# Designing a nanobody against ThiS

The target is the sulfur transfer protein ThiS from Spiribacter.

Target sequence: MTQRIELFGVLREAVGASEVSLDLEPPVTVDEVLEHLQATYPGVMPHLPRVACAVGDEMRSRQSVLAQDETLVLLPPVSGG

Starting nanobody, numbered sequentially along the chain: EVQLVESGGGLVQPGGSLRLSCAASGFTFSDHWMSWVRQAPGKGLEWIGTILDSGRTFYNPSLKSLVTISRDNSKNTLYLQMNSLRAEDTATYYCAASLGEGIPPYGYGGFYWGQGTTVTVSS

Structure prediction before any mutation:
């Protein structure tokens, strides 16, 4: 089973894709997904402290537990100019 | 030049509804992520939500039941529909256009900002 992640902006650039699947089996917390993501794609590490996390149209805390059918959306801060 | 002009604020009774508008010019509106942010008197900025160029929306969960964000790309206009308003929703409401893909909650640089429209919720 895999955990889907949708990526935008600098995260998409650092990973090279707008969506990835990690070898994690839900239920997992958002924090666990982020740890696995940076282990797989180290280029995201500088950005992760400022990333907002969402499922559907709602922001989720990093302690939130993700269900099997949920895609984690990572929304980065905007870099200046 | 980029301009964002909010309108539709005013006095409203508790339980009331209000629709705010943000008229945009000076950039390709349909290509930009757009956000609403508010600031209550004496408080910091509170992000309300963001609508992507695709029309997809993301909301502050504490405000999601209160608000709906929409955009009309043919009119270069962003909207905020607010319902069941409470005294604590009294604030200046700002429209923001992102320079890139991103949202305000973790930074407010990299955006164009309007001057704000004031909403007062009082009986």
């Amino acid at each position: 089973m895999t955990q889907r992640i949708e990526l935008f902006g600098v995260l998409r650039e650092a990973v090279g894709a707008s969506e990835v699947s990690l070898d994690l089996e839900p239920p997992v917390t958002v924090d666990e997904v982020l740890e696995h993501l940076q282990a797989t794609y180290p280029g995201v590490m500088p950005h992760l402290p400022r990333v907002a996390c969402a499922v559907g149209d709602e922001m989720r805390s990093r302690q939130s537990v993700l269900a099997q059918d949920e895609t984690l959306v990572l929304l980065p801060p905007v870099s200046g100019g | 030049e980029v301009q964002l002009v909010e309108s539709g604020g005013g006095l409203v009774q508790p339980g009331g509804s209000l629709r705010l508008s943000c008229a945009a010019s000076g950039f390709t509106f349909s290509d930009h992520w757009m956000s609403w942010v508010r600031q209550a008197p004496g408080k910091g900025l509170e992000w309300i939500g963001t609508i992507l160029d695709s029309g997809r929306t993301f909301y502050n969960p504490s405000l999601k039941s209160l608000v709906t964000i929409s955009r009309d790309n043919s009119k270069n206009t962003l909207y905020l529909q607010m319902n069941s308003l409470r005294a604590e929703d009294t604030a200046t409401y700002y429209c923001a256009a992102s320079l890139g893909e991103g949202i305000p909650p973790y930074g407010y640089g990299g955006f164009y900002w309007g001057q704000g429209t004031t909403v007062t919720v009082s009986s």

All structures and outcomes here are a structural model's predictions, plausible but untested by experiment.

## CDR3 and the surface around the target's Phe8 and Leu75

Q: With the starting nanobody as the baseline, what does Gly100→Asn in CDR3 do?

A: Computed binding stays about level. Gly100 only grazes the target's Val78, while asparagine forms a hydrogen bond to the target's Ser79. That bond may merely repay the cost of taking polar groups out of water. The baseline stays.

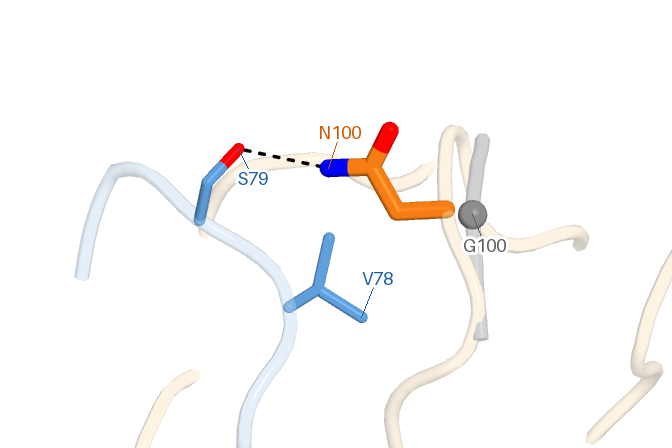
Gly100→Asn beside the target's Val78 and Ser79, with the old residue gray, the new one orange and target residues blue. Only one of the repeated predictions is pictured each time, with dashes for its possible hydrogen bonds; some don't hold up in repeat predictions, and the text doesn't count them.

Q: How does Trp33→Lys + Glu101→Gln, in CDR1 and CDR3, fare?

A: It ranks far worse and is dropped. In the baseline, Trp33 rests against the target's Phe8 and Leu75. Glu101 contacts the target's Phe8 and Gly9, hydrogen-bonds to the Gly9 backbone and forms a salt bridge with Arg12. The candidate cannot be placed reliably, and losing the aromatic ring, the negative charge or both could be responsible.

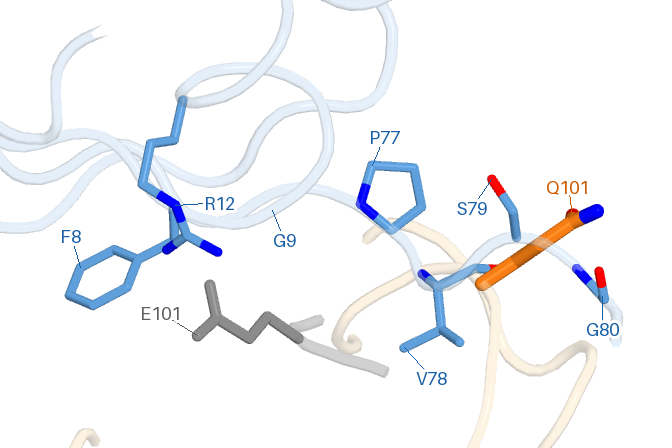
Glu101→Gln, overlaid on the baseline pose, near the target's Phe8, Gly9 and Arg12.

Q: What follows from Phe58→Ser + Gly102→Leu, in CDR2 and CDR3?

A: The predicted effect is strongly negative, so neither is kept. Phe58 covers the target's Ala54, Asp57, Val73 and Leu75, while Gly102 skims target residues Pro76 to Val78. No dependable pose emerges. Serine may leave a largely hydrophobic patch uncovered, or leucine may crowd the target's loop.

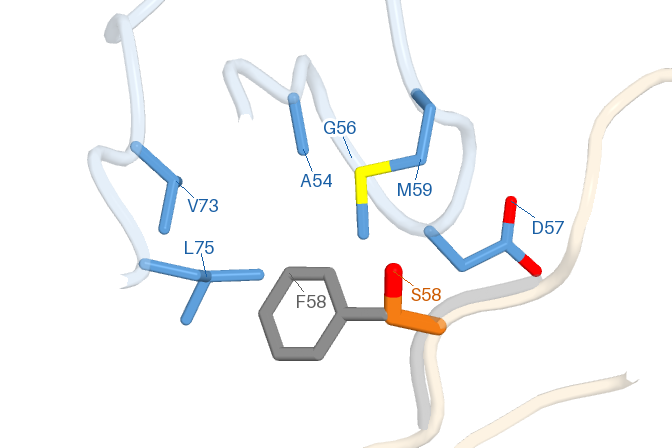
Phe58→Ser, overlaid on the baseline pose, with the target's Ala54, Asp57, Val73 and Leu75.

Q: How does Thr57→Lys + Tyr106→Phe, in the same two loops, compare?

A: It ranks about the same, and the baseline stands. Either residue at 57 only brushes the target's Asp57. Tyr106 lies against the target's Arg50 and Val51, whereas phenylalanine holds no lasting contact, suggesting that the tyrosine's packing contributes little.

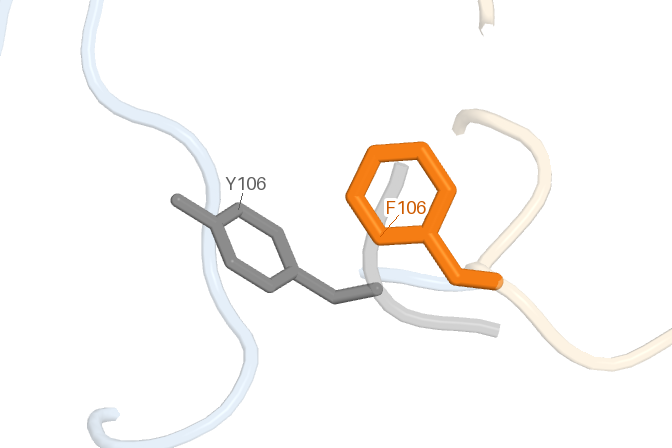
Tyr106→Phe, with the old binder overlaid on the new pose and no target residue close enough to draw.

Q: Within CDR2, what is the effect of Leu52→Val + Phe58→Asn?

A: Computed binding goes down sharply, and the pair is discarded. Leu52 normally meets the target's Phe8, and Phe58 the patch around its Val73 and Leu75. The candidate's placement is uncertain. Both replacements remove nonpolar surface, a likely cause, though their shares cannot be separated.

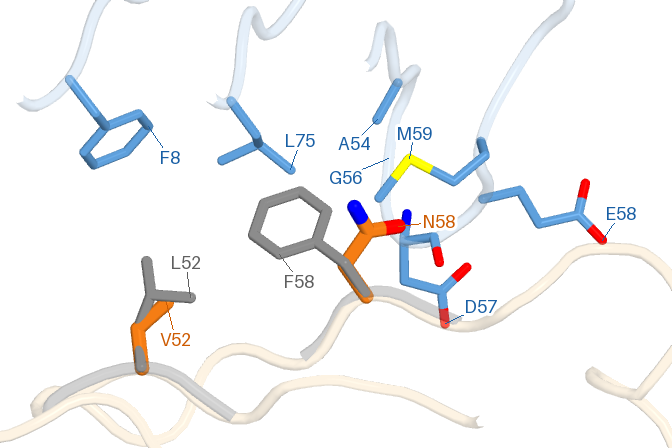
Leu52→Val + Phe58→Asn, overlaid on the baseline pose, with the target's Phe8, Ala54 and Leu75.

Q: What does Thr57→Lys do alone?

A: The predicted effect is neutral, and threonine stays. Lysine could in principle pair with the target's Asp57, but it makes only the glancing contact that threonine does. Nearby opposite charges do not guarantee a salt bridge.

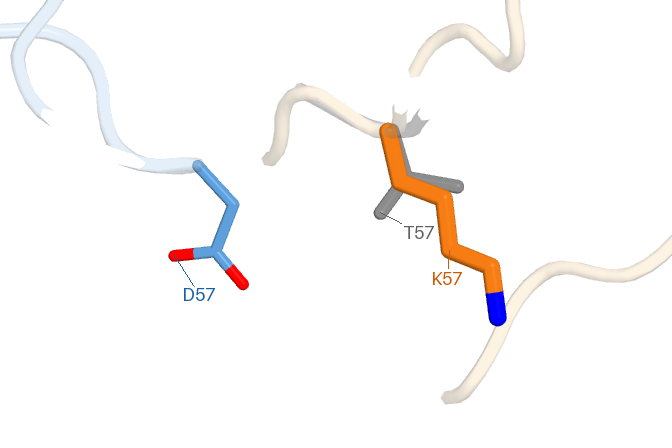
Thr57→Lys beside the target's Asp57.

## CDR3 side chains and the CDR2 face

Q: What happens when Glu101→Asp shortens an acidic side chain in CDR3?

A: The ranking hardly moves, and glutamate remains. Aspartate keeps the packing and backbone hydrogen bond with the target's Gly9, but loses its Phe8 and Arg12 partners. Elsewhere, the binder's Lys64 gains packing against the target's Asp57. The Arg12 salt bridge thus seems dispensable, or its loss is offset.

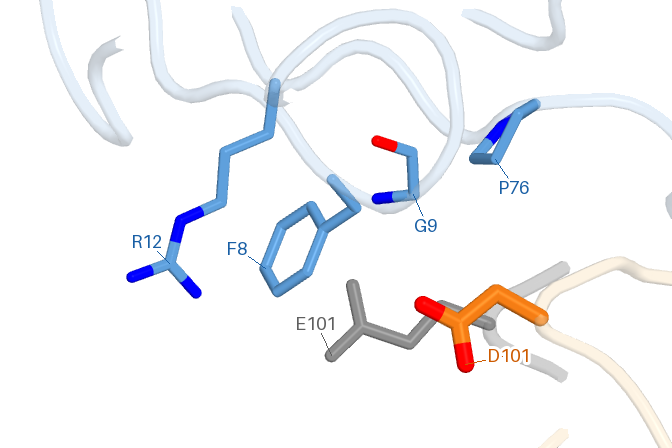
Glu101→Asp with the target's Phe8, Gly9, Arg12 and Pro76.

Q: How does a larger ring, Tyr106→Trp, fare in CDR3?

A: By the score it is roughly equal, so it is not adopted. Tryptophan gives up tyrosine's contacts with the target's Arg50 and Val51 and finds no stable substitute. As with phenylalanine, that loss appears to cost little.

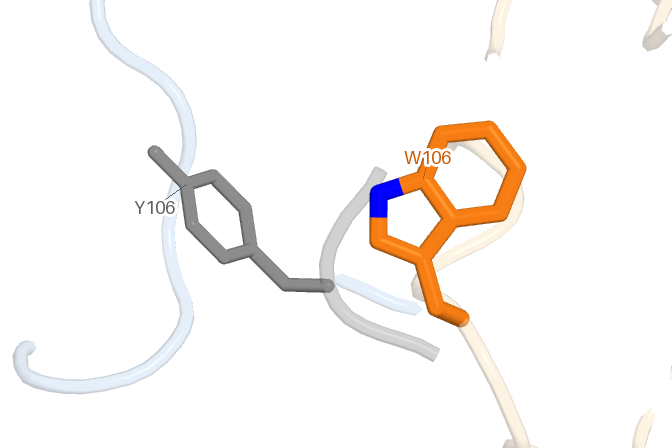
Tyr106→Trp, with the old binder overlaid on the new pose and no target residue in drawing range.

Q: What comes of adding a methyl group through Gly100→Ala?

A: Computed binding is essentially unchanged, as is the baseline. Alanine, like glycine, just reaches the target's Val78. Together with the asparagine result, this suggests a position that accepts small side chains without benefiting from them.

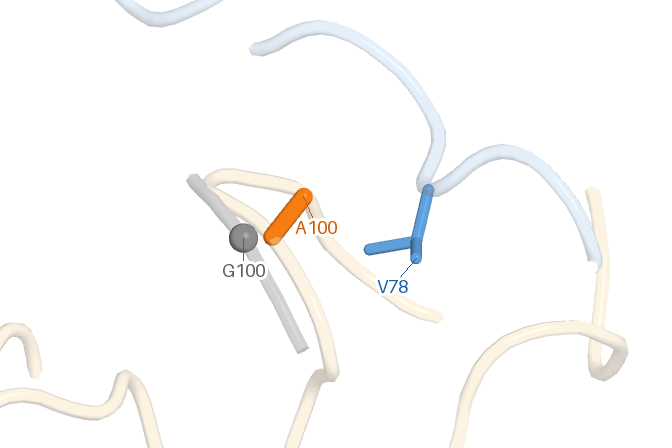
Gly100→Ala next to the target's Val78.

Q: Where does Arg56→Trp + Phe58→Trp, both in CDR2, rank?

A: It ranks far worse and is set aside. Arg56 forms a salt bridge with the target's Glu6, which tryptophan cannot do, and Phe58 fits against the target's Ala54, Val73 and Leu75. The new pose is unreliable, so the lost charge pair and an oversized ring at 58 are only possible explanations.

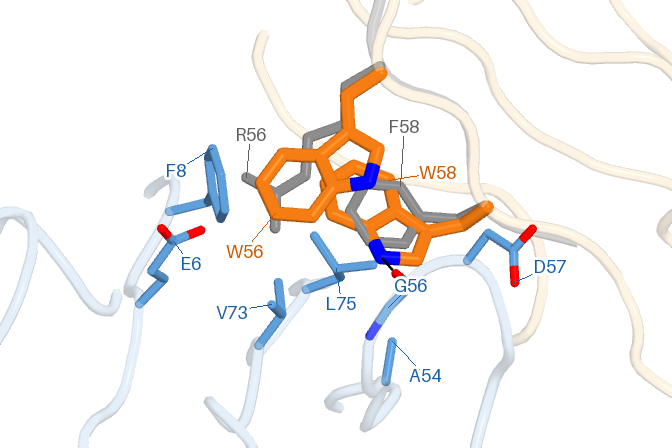
Arg56→Trp + Phe58→Trp with the target's Glu6, Ala54, Val73 and Leu75.

Q: What is the effect of Tyr106→Gln in CDR3?

A: The predicted effect is positive, and this candidate becomes the baseline. Glutamine loses the packing against the target's Arg50 and Val51 and has no persistent partner. Phenylalanine and tryptophan lose it too, without a gain, so contacts do not explain the result. A flexible polar side chain may suit this loop better than a ring.

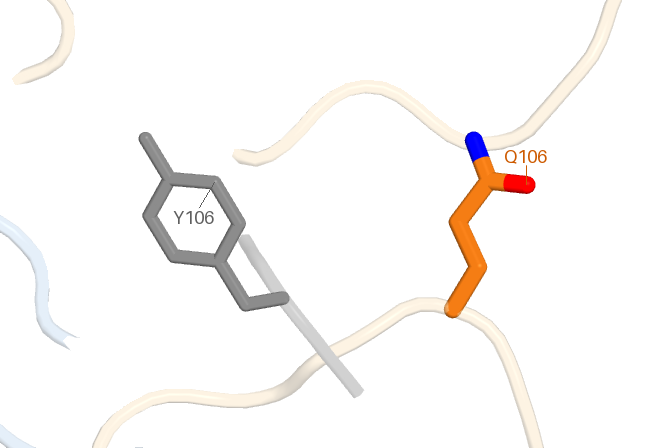
Tyr106→Gln, with the old binder overlaid on the new pose and no target residue near enough to show.

Q: With Gln106 in place, how does Phe58→Arg + Gly110→Arg, in CDR2 and CDR3, do?

A: It is computed to be highly unfavorable and is rejected. Phe58 sits on the target's hydrophobic patch, while Gly110 lightly touches the target's Val78 and Gly81. The candidate yields no trustworthy pose. Burying a charge at 58 would probably be costly, though bulk at 110 may also matter.

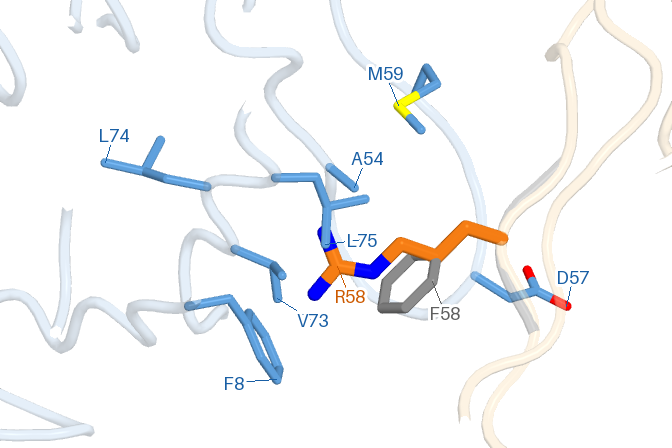
Phe58→Arg, overlaid on the baseline pose, among the target's Ala54, Met59, Val73 and Leu75.

## The rim around the target's Arg50 and Val78, and other loop contacts

Q: What do two added acids, Ser54→Asp + Gly107→Asp, do in CDR2 and CDR3?

A: Computed binding goes up, and both enter the baseline. Neither original residue holds a target contact, nor does Asp54, but Asp107 forms a salt bridge with the target's Arg50, against which the binder's Gln106 now also rests. Meanwhile, the binder's Tyr59 loses its backbone hydrogen bonds to the target's Asp57 and Met59, and its packing against Asp57. The new charge pair plausibly outweighs those losses, although neither replacement is tested alone.

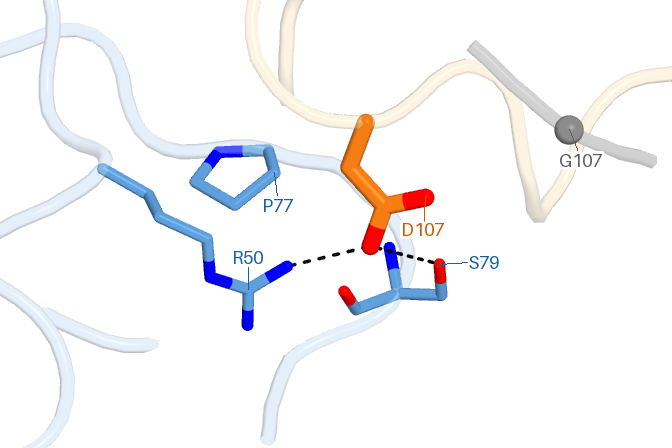
Gly107→Asp, with the old binder overlaid on the new pose, near the target's Arg50, Pro77 and Ser79.

Q: How does Leu99→Glu + Tyr108→Phe, within CDR3, compare with this baseline?

A: It is far inferior by the score and is not kept. Leu99's faint contact with the target's Val78 disappears, and neither ring at 108 engages the target steadily. The binder's Ser98 gains packing against Val78, while Gln106 leaves the target's Arg50. These modest shifts do not account for so large a drop.

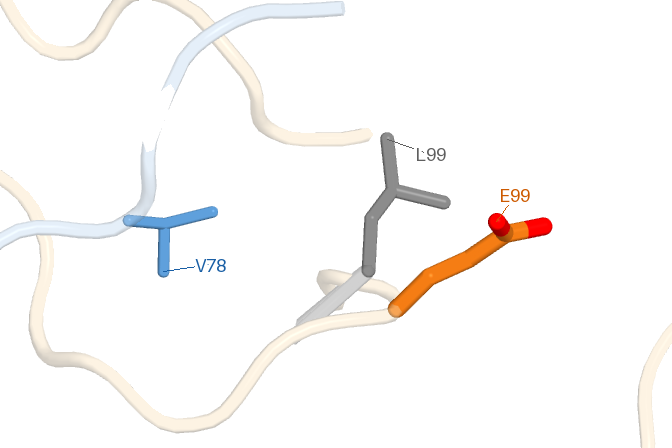
Leu99→Glu near the target's Val78.

Q: What results from Glu101→Thr + Gly110→Tyr, also in CDR3?

A: Computed binding falls steeply, and the baseline holds. Threonine loses glutamate's interactions with the target's Phe8, Gly9 backbone and Arg12, leaving only glancing contacts. Tyr110 lacks glycine's light touch on the target's Val78 and Ser79. The binder's Tyr59 regains its backbone bond to the target's Asp57, but Gln106 parts from Arg50. Since aspartate at 101 keeps the Gly9 bond and is tolerated, that bond may matter, though Tyr110 could also be responsible.

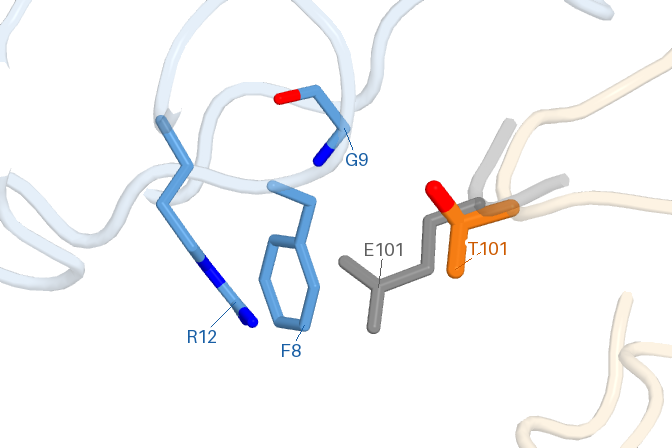
Glu101→Thr with the target's Phe8, Gly9 and Arg12.

Q: Back in CDR2, what does Thr57→His + Phe58→Lys do?

A: The predicted effect is severely negative, and both are dropped. Thr57 scarcely meets the target's Asp57, whereas Phe58 in this baseline contacts the target's Ala54, Asp57, Met59, Val73 and Leu75. No reliable pose is found. Trading that ring for a charged chain is the likelier cause, though it is not isolated.

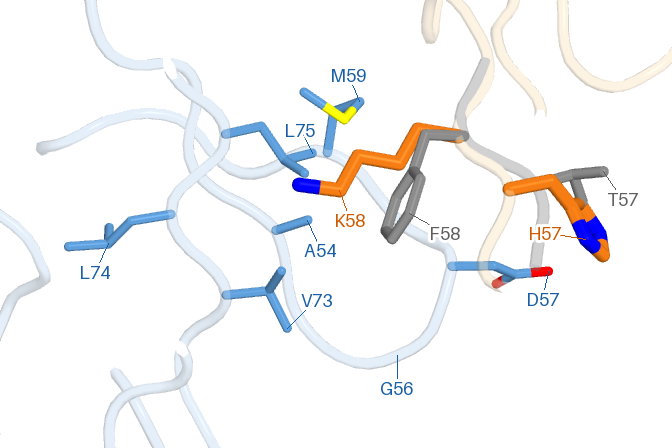
Thr57→His + Phe58→Lys, overlaid on the baseline pose, with the target's Asp57, Met59, Val73 and Leu75.

Q: How does Gly109→Asp in CDR3 fare?

A: It ranks worse, so glycine stays. Both residues only skim the target's Val78 and Ser79, leaving no contact change to explain the decline. Unlike Asp107, this acid finds no positive partner on the target, and it may restrict the loop or repel nearby acids.

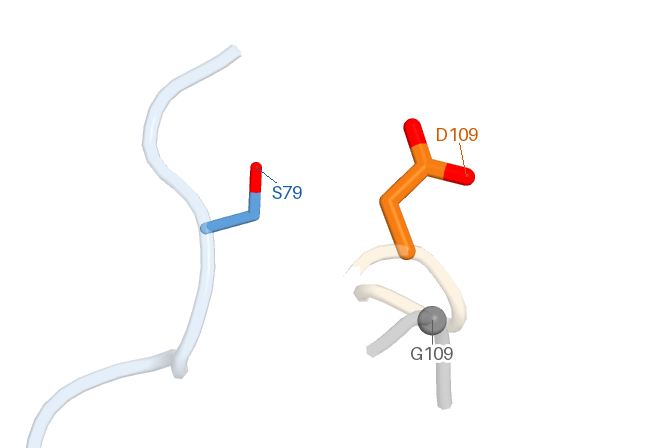
Gly109→Asp beside the target's Ser79.

Q: What is the effect of Leu99→Glu + Pro105→Leu in CDR3?

A: The pair is computed to be favorable and joins the baseline. Glu99 again gives up the slight contact with the target's Val78. Leu105 just reaches the target's Ala52, where proline has no regular contact. So small a touch explains little, and removing proline may instead let the loop settle differently. Glu99 also appears in a much poorer candidate, so the accompanying replacement seems to matter.

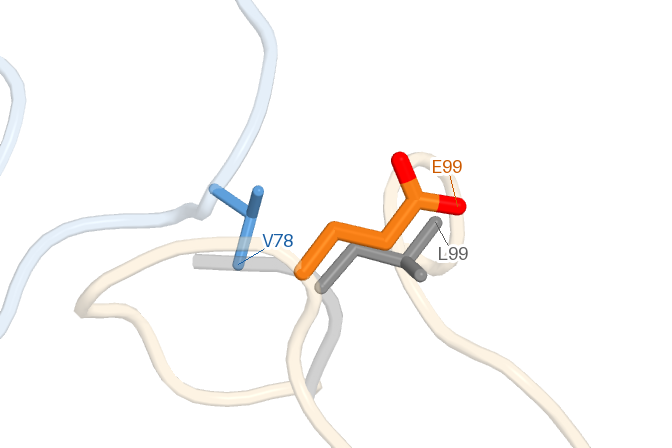
Leu99→Glu shown with the target's Val78.

## The whole interface

The best design carries Ser54→Asp + Leu99→Glu + Pro105→Leu + Tyr106→Gln + Gly107→Asp. It ranks far better than the start, and its interface is predicted with confidence.

Final sequence: EVQLVESGGGLVQPGGSLRLSCAASGFTFSDHWMSWVRQAPGKGLEWIGTILDDGRTFYNPSLKSLVTISRDNSKNTLYLQMNSLRAEDTATYYCAASEGEGIPLQDYGGFYWGQGTTVTVSS

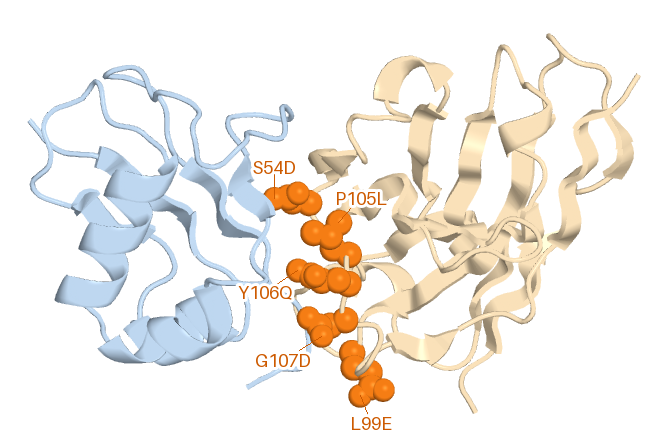
The final complex, with the target pale blue, the binder pale orange and side chains that differ from the start as orange spheres.

The predictions favor a binder that preserves its hydrophobic center. Phe58 covers the target's patch of Ala54, Met59, Val73 and Leu75. The binder's Trp33 and Leu52 meet the target's Phe8, while framework residues Trp47 and Pro61 meet its Met59. In CDR3, Ile103 rests on the target's Leu75 and makes a backbone hydrogen bond with Pro76, and Phe111 covers the target's Val78.

Around that center, they favor charges with specific partners: the binder's Arg56 with the target's Glu6, Asp107 with its Arg50, and an acid at 101 that reaches its Gly9 backbone. At binder position 106, glutamine ranks above the aromatic rings, while the single replacements tried at 57 and 100 make little difference.

The predictions argue against an acid at 109 and against disturbing the aromatic contacts. Every candidate that replaces Phe58 or Trp33 ranks far worse, as do both with a bulky residue at 110, although each of these also carries a second replacement.